An antibody against this site on the bacterial HigA-family addiction module antidote protein faced a mixed chemical problem: glutamates and lysines lay beside nonpolar helical side chains, and covering the nonpolar surface risked stripping water from the charges. All structures and binding effects described here came from computation rather than experiment.

Target sequence: MIPKERRPTHPGEILLEEFLKPMGMSQVELARKMKVPIQRINTLINGKRDMTAETAVLLSAVLKTSPEFWMNLQVANDL

Starting antibody Fv: VH: QVQLQQSGTELVMPGASVKMSCKASGYSFSFARMHWVKQRPGQGLEWIGSILPINGIASHNEKFKGKATLTVDESSSTAYMQLSSLTSEDSAVYFCSRKEFAKRFLTYWGQGTSVTVSS VL: DIVLTQSPAILSVSPGERVSFSCRASQNIDNDLHWYQQRTNESPRLIIKYTDQLESGIPSRFSGSGSGTDFTLSINSVESEDIADYYCQQGSTGKITFGGGTKLELK

Predicted complex (target, then binder):
């Protein structure tokens, strides 16, 4: 479910501002836990890469969300 | 309309624990980070920590680790804060406040829960 | 951790005067500085967000300015309803810090 008061925001901004920063987790540490190259995380956070289903599944396992959470954010961003 | 309704005044003994609640309505509870703020009588605002309801993961001011435990119950749209090992330093008003998704400021505030630790 | 230092601790002014509140950050926080008003026995109320953006419903006599480490809240012409404590706040690191507050009172 997408928050009604939210302006269109790239999923990477949400990842950075609502997860990584509050948790004190670096992009390097996240990439390591997801077993993906750091460039995938960096480009996602900078809005240079869209959220994919594969990435959503990997993120959800590390951050304890559902994959649907990330995919719904991407859908809202694309509209 | 967004509302944050906090539980009532607590009078407690030193060494005890207290658990207070903050019931949210008027918005999607799961996606909005809930913050907790302490204010001792006649003093300023002090951030305790926050919790993101969707995953239940809390972030704390280091000063309050071990003192404050933050939890949520999504089914009732309620956030909780438990304070342990109470001392007179814990006598204060405690506010819950909601951060807008991806924003860095606190828009909506509960009315506060007053805790008095008798000495 | 980022420290916000507010000064002065107390501002005493006459109605109609212009007043300014100072908030200094211990490191650069870009524009991530927000202001709150708290009247006696009330919850804090957001008045300025991101340095200079007036919150909806806040009178236009309030304004904010600054950047980096030095920030200012101003009231163009103080009214009796403005008597309150004022706090600055930042959240740039995912953790929130408040300044120590400035009390506004009438002479």
């Amino acid at each position: 479910m997408i928050p009604k008061e939210r302006r269109p925001t790239h999923p990477g901004e949400i990842l950075l501002e609502e997860f990584l920063k509050p948790m004190g987790m670096s992009q390097v540490e996240l990439a390591r836990k997801m077993k993906v190259p750091i460039q995938r995380i960096n480009t996602l956070i900078n809005g240079k890469r869209d959220m994919t289903a594969e990435t959503a599944v990997l993120l959800s396992a590390v951050l304890k969300t559902s994959p649907e959470f990330w995919m719904n954010l991407q859908v809202a961003n694309d509209l | 309309q967004v509302q944050l309704q906090q539980s009532g005044t607590e009078l407690v003994m030193p060494g005890a624990s207290v658990k207070m609640s903050c019931k949210a309505s008027g918005y999607s509870f799961s996606f909005a980070r809930m913050h907790w703020v302490k204010q001792r009588p006649g003093q300023g605002l002090e951030w305790i920590g926050s919790i993101l309801p969707i995953n239940g993961i809390a972030s704390h001011n280091e000063k309050f680790k071990g003192k404050a435990t933050l939890t949520v119950d999504e089914s009732s749209s309620t956030a909780y804060m438990q304070l342990s090992s109470l001392t007179s330093e814990d006598s204060a008003v405690y506010f819950c406040s909601r951060k807008e998704f991806a924003k860095r400021f606190l828009t909506y505030w509960g009315q506060g829960t007053s805790v008095t630790v008798s000495s | 951790d980022i420290v916000l230092t507010q000064s002065p601790a107390i501002l005493s002014v006459s109605p109609g005067e212009r007043v300014s509140f100072s908030c200094r950050a211990s490191q650069n926080i870009d524009n991530d500085l927000h202001w709150y008003q708290q009247r006696t026995n009330e919850s804090p109320r957001l008045i300025i967000k991101y340095t200079d953006q007036l919150e909806s419903g806040i009178p236009s006599r309030f304004s904010g300015s600054g950047s980096g480490t030095d920030f200012t809240l101003s009231i163009n012409s103080v009214e009796s309803e403005d008597i309150a404590d004022y706090y600055c706040q930042q959240g740039s690191t995912g953790k929130i810090t408040f300044g120590g507050g400035t009390k506004l009172e009438l002479k």

Antibody residues are marked HC (heavy chain) or LC (light chain), and unmarked residues belong to the target. Numbering is sequential along each chain. Each mutant was compared with the baseline, the best design up to that point.

HC A102H/R104E was strongly disfavored by the calculation. In CDR-H3, the HC Ala102 backbone had hydrogen-bonded to Glu18, and HC Arg104 had formed a salt bridge with Glu17 while lying near Lys21. The mutant could not be placed reliably. Repulsion from Glu17 or crowding by histidine may have contributed, but the two were not separated.

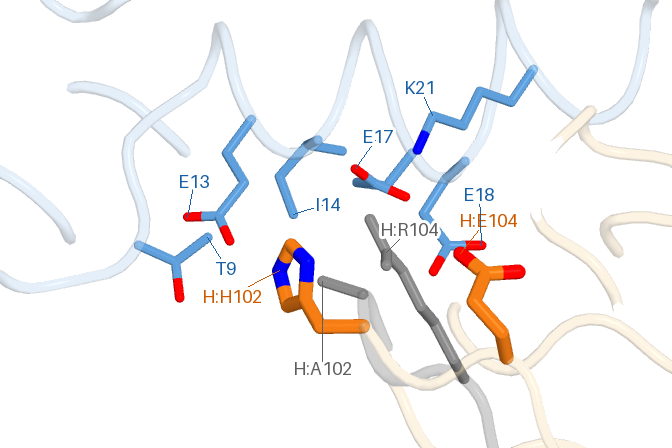
HC A102H/R104E near Glu17, Glu18 and Lys21, with old side chains in gray, new ones in orange and target residues in blue. Throughout, dashed lines are the polar contacts of just the one model drawn; a bond that most other predictions lack is treated as absent in the text.

HC F31L/I54V was predicted to bind more tightly and became the baseline. Both smaller side chains, in CDR-H1 and CDR-H2 respectively, still rested against Phe69. HC Leu31 lacked the phenylalanine's contact with Pro3, while HC Ala102 gained one with Glu13. Less bulk may have let the loops settle better, although neither mutation could be credited alone.

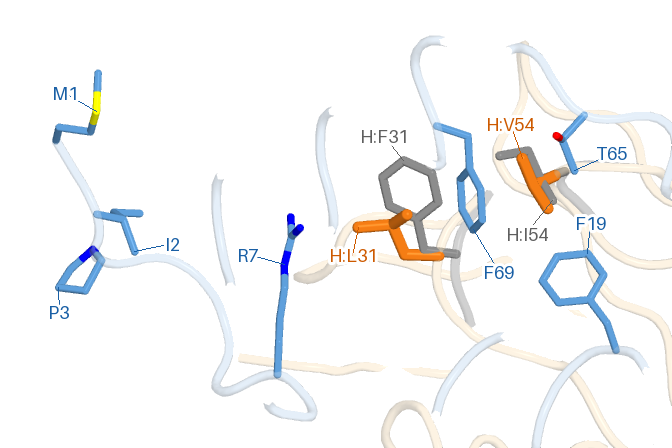
HC F31L/I54V with Pro3, Phe19, Thr65 and Phe69.

Computed binding went down with HC R33G/K103R. HC Arg33 in CDR-H1 had engaged both the carboxylate and the backbone of Glu18 and lain against Pro22, whereas glycine only grazed Glu18. Lysine and arginine at HC 103 were equally peripheral, so losing HC Arg33 was the likelier cause. Added packing between HC Ile57 and Met23 did not compensate.

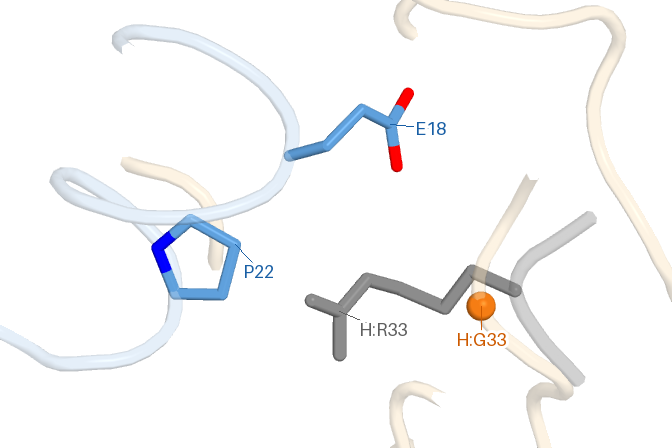
HC R33G beside Glu18 and Pro22.

The calculation disfavored HC N55G/E100R. Glycine removed the CDR-H2 asparagine's hydrogen bond to the Leu63 backbone and most of its contact with Lys64. HC Arg100, replacing a glutamate that scarcely reached Glu18, paired with Glu5 but approached the like-charged Arg6. HC Val54 and HC Ile57 gained packing, while HC Arg33 lost its salt bridge to Glu18. The polar losses plausibly outweighed the gains.

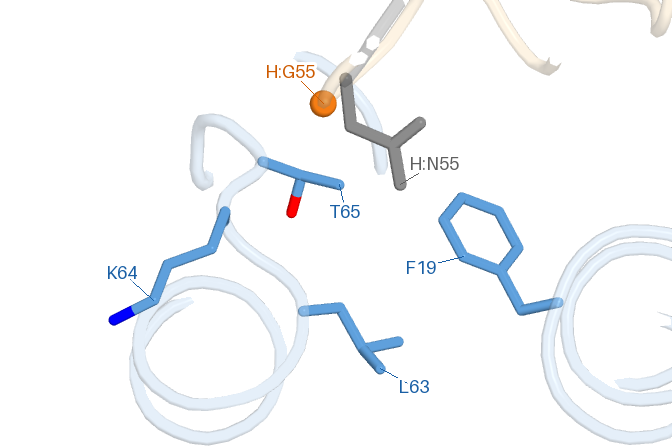
HC N55G near Leu63 and Lys64.

The single mutant HC N55S was predicted to bind more weakly. Serine only brushed Phe19, Leu63 and Lys64, and the backbone hydrogen bond disappeared. Elsewhere, HC Ile57 met Met23, and HC Lys103 came against the similarly charged Arg6. Although serine can donate a hydrogen bond, it was probably too short to stand in for the amide.

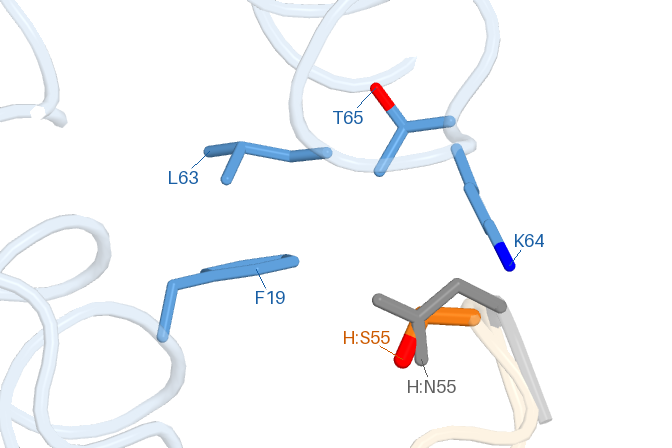
HC N55S with Phe19, Leu63 and Lys64.

For HC S59G/LC T93V, computed binding fell. HC Ser59 had packed against Pro22 and hydrogen-bonded to its backbone; glycine kept only a glancing contact, and the antibody shifted, with HC Ile57 reaching Met23. LC 93 remained at the fringe of Lys21, which suggested that the missing serine hydroxyl mattered more.

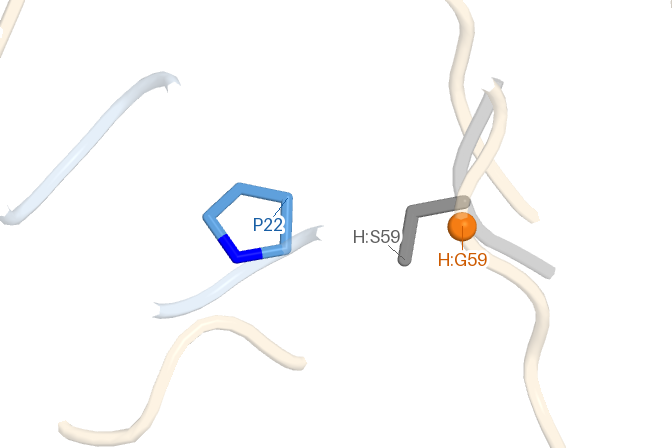
HC S59G beside Pro22.

LC T93N left predicted binding essentially unchanged, and the baseline was kept. Threonine and asparagine at this CDR-L3 position both merely skimmed Lys21, so there was apparently little to gain or lose.

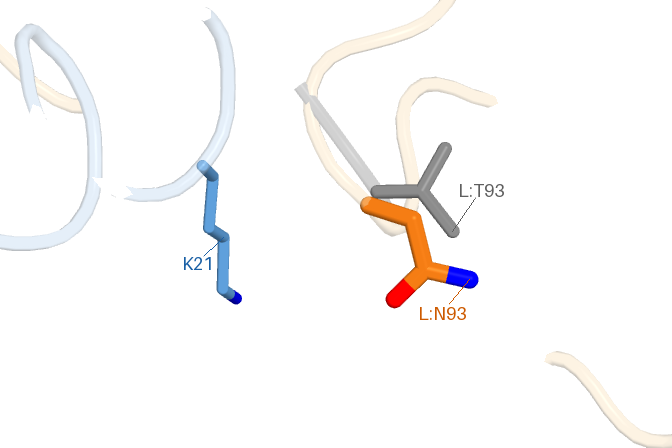
LC T93N beside Lys21.

The calculation was indifferent to LC Q53E, which was not retained. Neither residue at this CDR-L2 position made lasting contact with the target, and the added charge probably faced solvent.

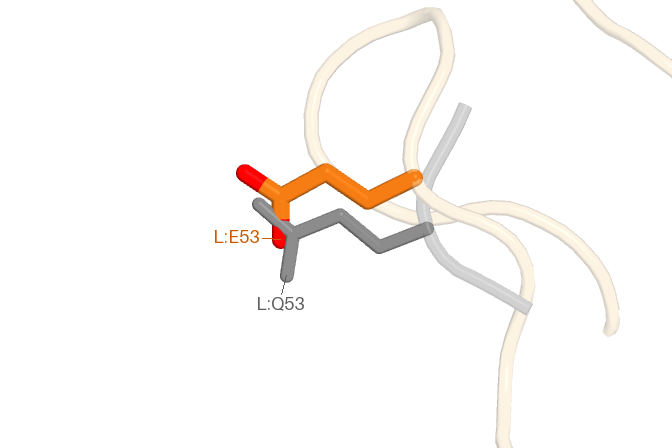
LC Q53E, with no target residue close enough to draw.

HC N55Q/LC G94T was predicted to bind much more weakly. No reliable binding geometry emerged, so the new contacts were unknown. The longer glutamine may have misplaced the amide that had bonded to Leu63, but the mutation of LC Gly94, at the edge of Lys21 and Pro22, could also have contributed.

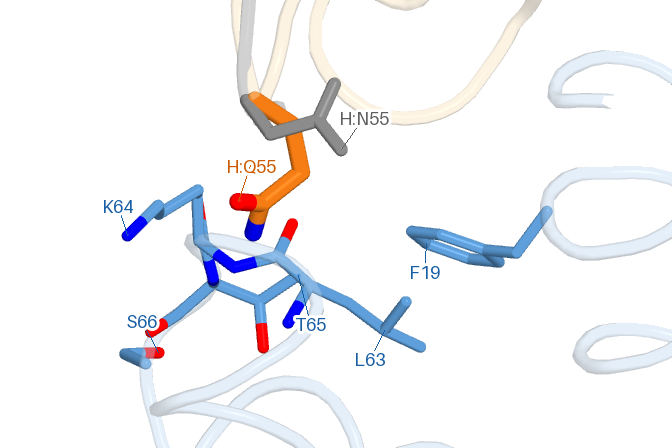
HC N55Q laid onto the baseline pose, near Leu63, Lys64 and Thr65.

Computed binding dropped sharply with HC K99V/LC G94Q. This mutant also lacked a trustworthy placement. Valine could not reproduce the salt bridge from HC Lys99 in CDR-H3 to Glu18, a plausible cost that could not be separated from the effect of LC Gln94.

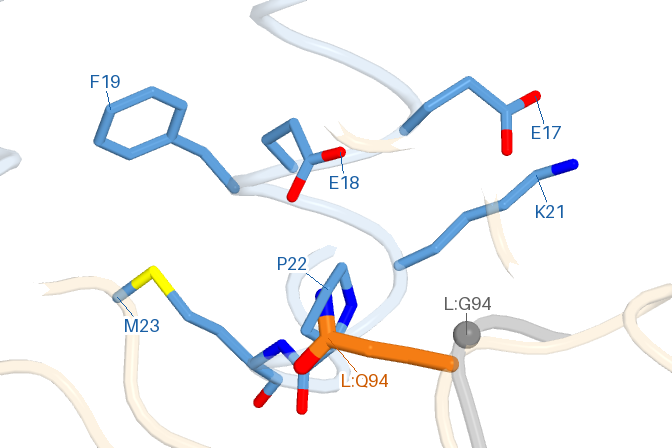
LC G94Q laid onto the baseline pose, near Glu18, Lys21 and Pro22.

LC G94Y was favored by the calculation and joined the baseline. Where glycine had hardly reached Lys21 and Pro22, tyrosine packed against both, and HC Val54 gained contact with Thr65. An aromatic face suits a proline ring and the methylenes of lysine, which probably explained the gain. Bulk at LC 94 was therefore unlikely by itself to explain the two preceding results.

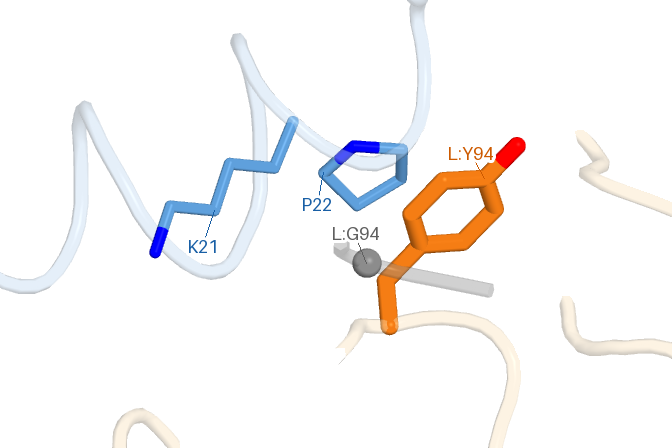
LC G94Y with Lys21 and Pro22.

Predicted binding was far weaker for HC S30L. The CDR-H1 serine had lightly touched Phe69, whereas leucine made no persistent contact, and HC Leu52 newly met Glu18. These small differences did not explain so large an effect.

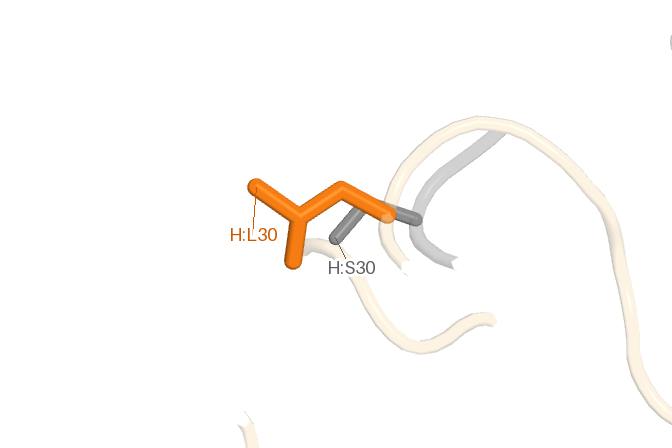
HC S30L, with no target residue within drawing range.

With HC S28T, computed binding went up, and the mutation was carried forward. Neither serine nor threonine steadily contacted the target, so the contacts offered no explanation. An indirect effect on the shape of CDR-H1 was one possibility.

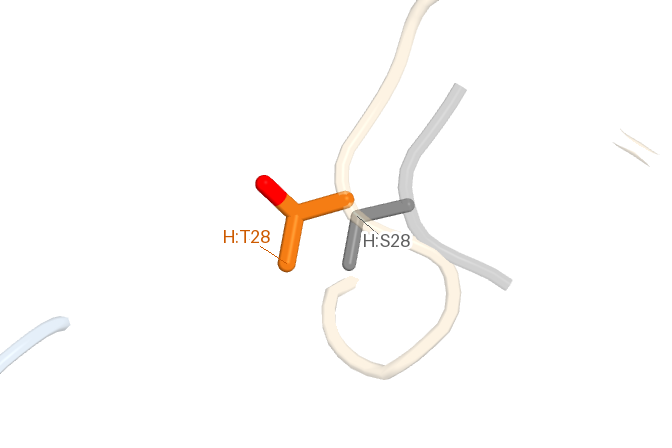
HC S28T, with no target residue near enough to show.

LC T51A made no appreciable difference to computed binding and was set aside. This CDR-L2 position had no stable target contact before or after, consistent with a place outside the interface.

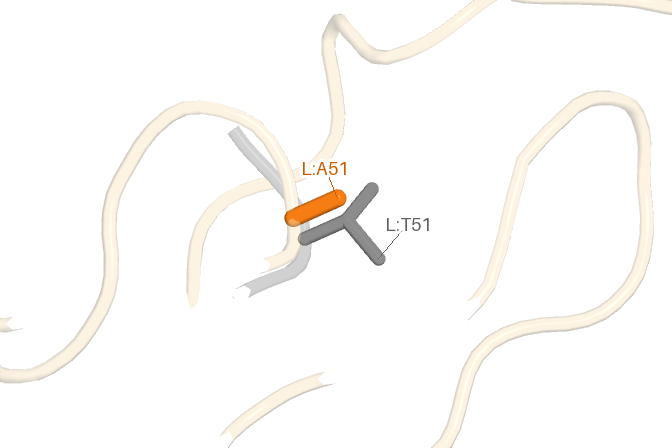
LC T51A, with no target residue close enough to appear.

The calculation strongly disfavored HC V54S. Valine had nestled against Phe19, Thr65 and Phe69, while serine lost that packing and only grazed Lys64. A small hydroxyl side chain was presumably a poor cover for this largely aromatic patch, which had accommodated both isoleucine and valine.

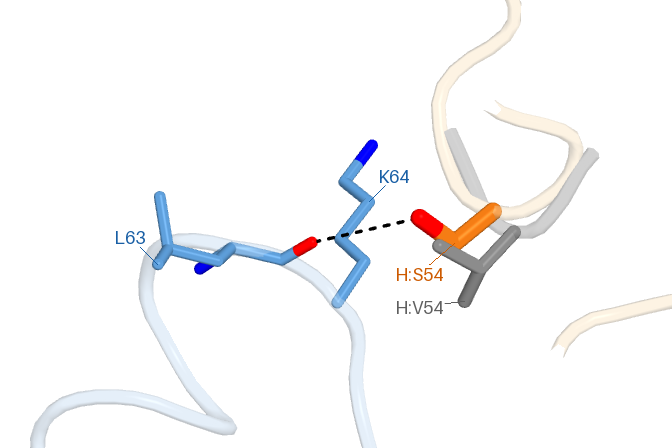
HC V54S near Leu63 and Lys64, with the baseline antibody laid onto the new pose.

HC S30N/F101W lowered computed binding steeply. Tryptophan kept the CDR-H3 phenylalanine's contacts with Ile14, Glu18 and Phe69, while HC Asn30 made no steady contact. The antibody shifted, bringing HC Phe29 against Asn72, Leu73 and Ala76. HC Leu31 left Phe69, HC Arg33 lost its Glu18 salt bridge, and HC Ser59 lost its hydrogen bond to Pro22. The larger ring may have forced the move, but HC 30 had already proved sensitive on its own.

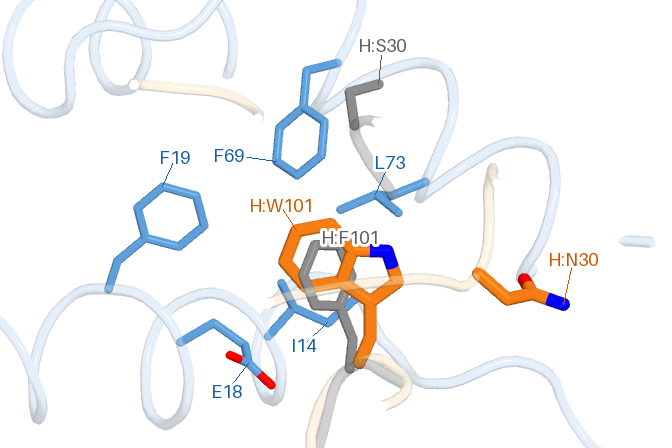
HC S30N/F101W with Ile14, Glu18, Phe69 and Leu73.

Much weaker binding was predicted for HC R33F/N55I. The complex could not be modelled with confidence. Neither nonpolar replacement could supply the former salt bridge to Glu18 or the hydrogen bonds to the Glu18 and Leu63 backbones, which had probably helped orient the antibody.

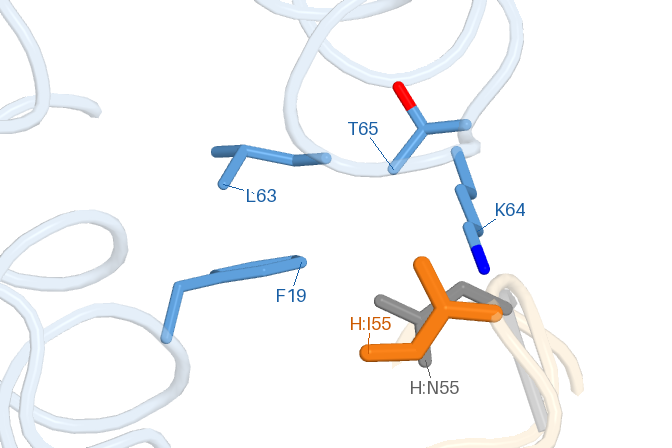
HC N55I laid onto the baseline pose, near Phe19, Leu63 and Lys64.

HC F101L was disfavored by the calculation. Leucine still contacted Ile14, Glu18 and Phe69, but the hydrogen bond from HC Ser59 to Pro22 was lost. Leucine may have filled the space less completely than the phenyl ring, subtly altering the fit elsewhere.

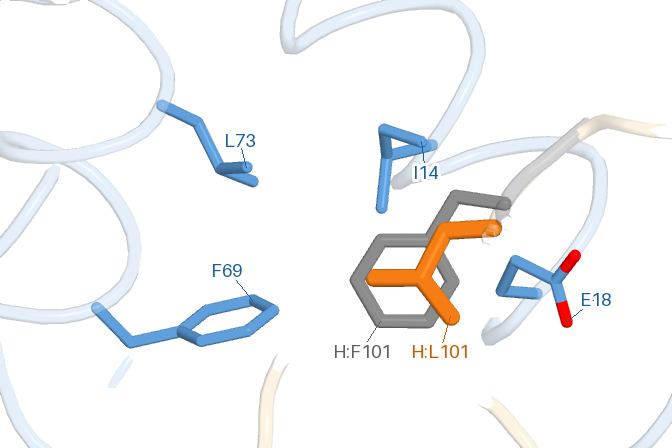
HC F101L among Ile14, Glu18, Phe69 and Leu73.

The best design overall combined HC S28T/F31L/I54V with LC G94Y. It was predicted to bind far more tightly than the starting antibody, and its interface was modelled with moderate confidence.

Final antibody Fv: VH: QVQLQQSGTELVMPGASVKMSCKASGYTFSLARMHWVKQRPGQGLEWIGSILPVNGIASHNEKFKGKATLTVDESSSTAYMQLSSLTSEDSAVYFCSRKEFAKRFLTYWGQGTSVTVSS VL: DIVLTQSPAILSVSPGERVSFSCRASQNIDNDLHWYQQRTNESPRLIIKYTDQLESGIPSRFSGSGSGTDFTLSINSVESEDIADYYCQQGSTYKITFGGGTKLELK

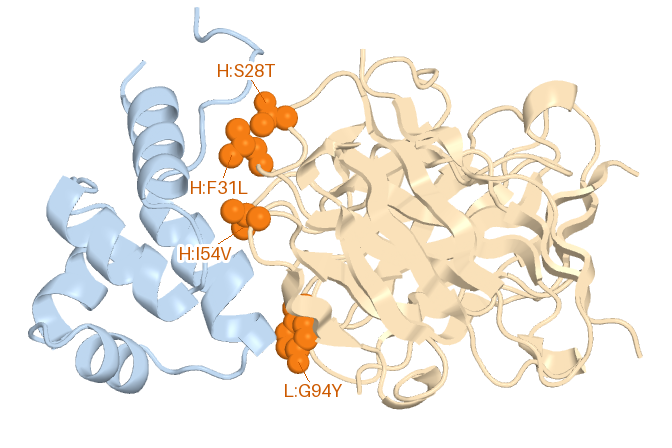
The final complex, with the target in pale blue, the antibody in pale orange and side chains that differ from the start as orange spheres.

Taken together, the predictions favored closely sized nonpolar side chains over the target's Ile14, Phe19 and Phe69: phenylalanine at HC 101, and leucine at HC 31 paired with valine at HC 54, alongside the unvaried HC Leu52. Around this patch, the favored designs kept positive charges at HC 33 and HC 99 for Glu18 and at HC 104 for Glu17, with HC Asn55 and HC Ser59 hydrogen-bonding to the target backbone. Of these polar positions, only HC 55 was tested alone. The predictions also favored an aromatic tyrosine at LC 94 against Lys21 and Pro22 and, for unclear reasons, threonine at HC 28 and serine at HC 30. They argued against a small polar residue at HC 54, resizing HC Phe101 or HC Asn55, and removing or reversing the charges facing the target's glutamates.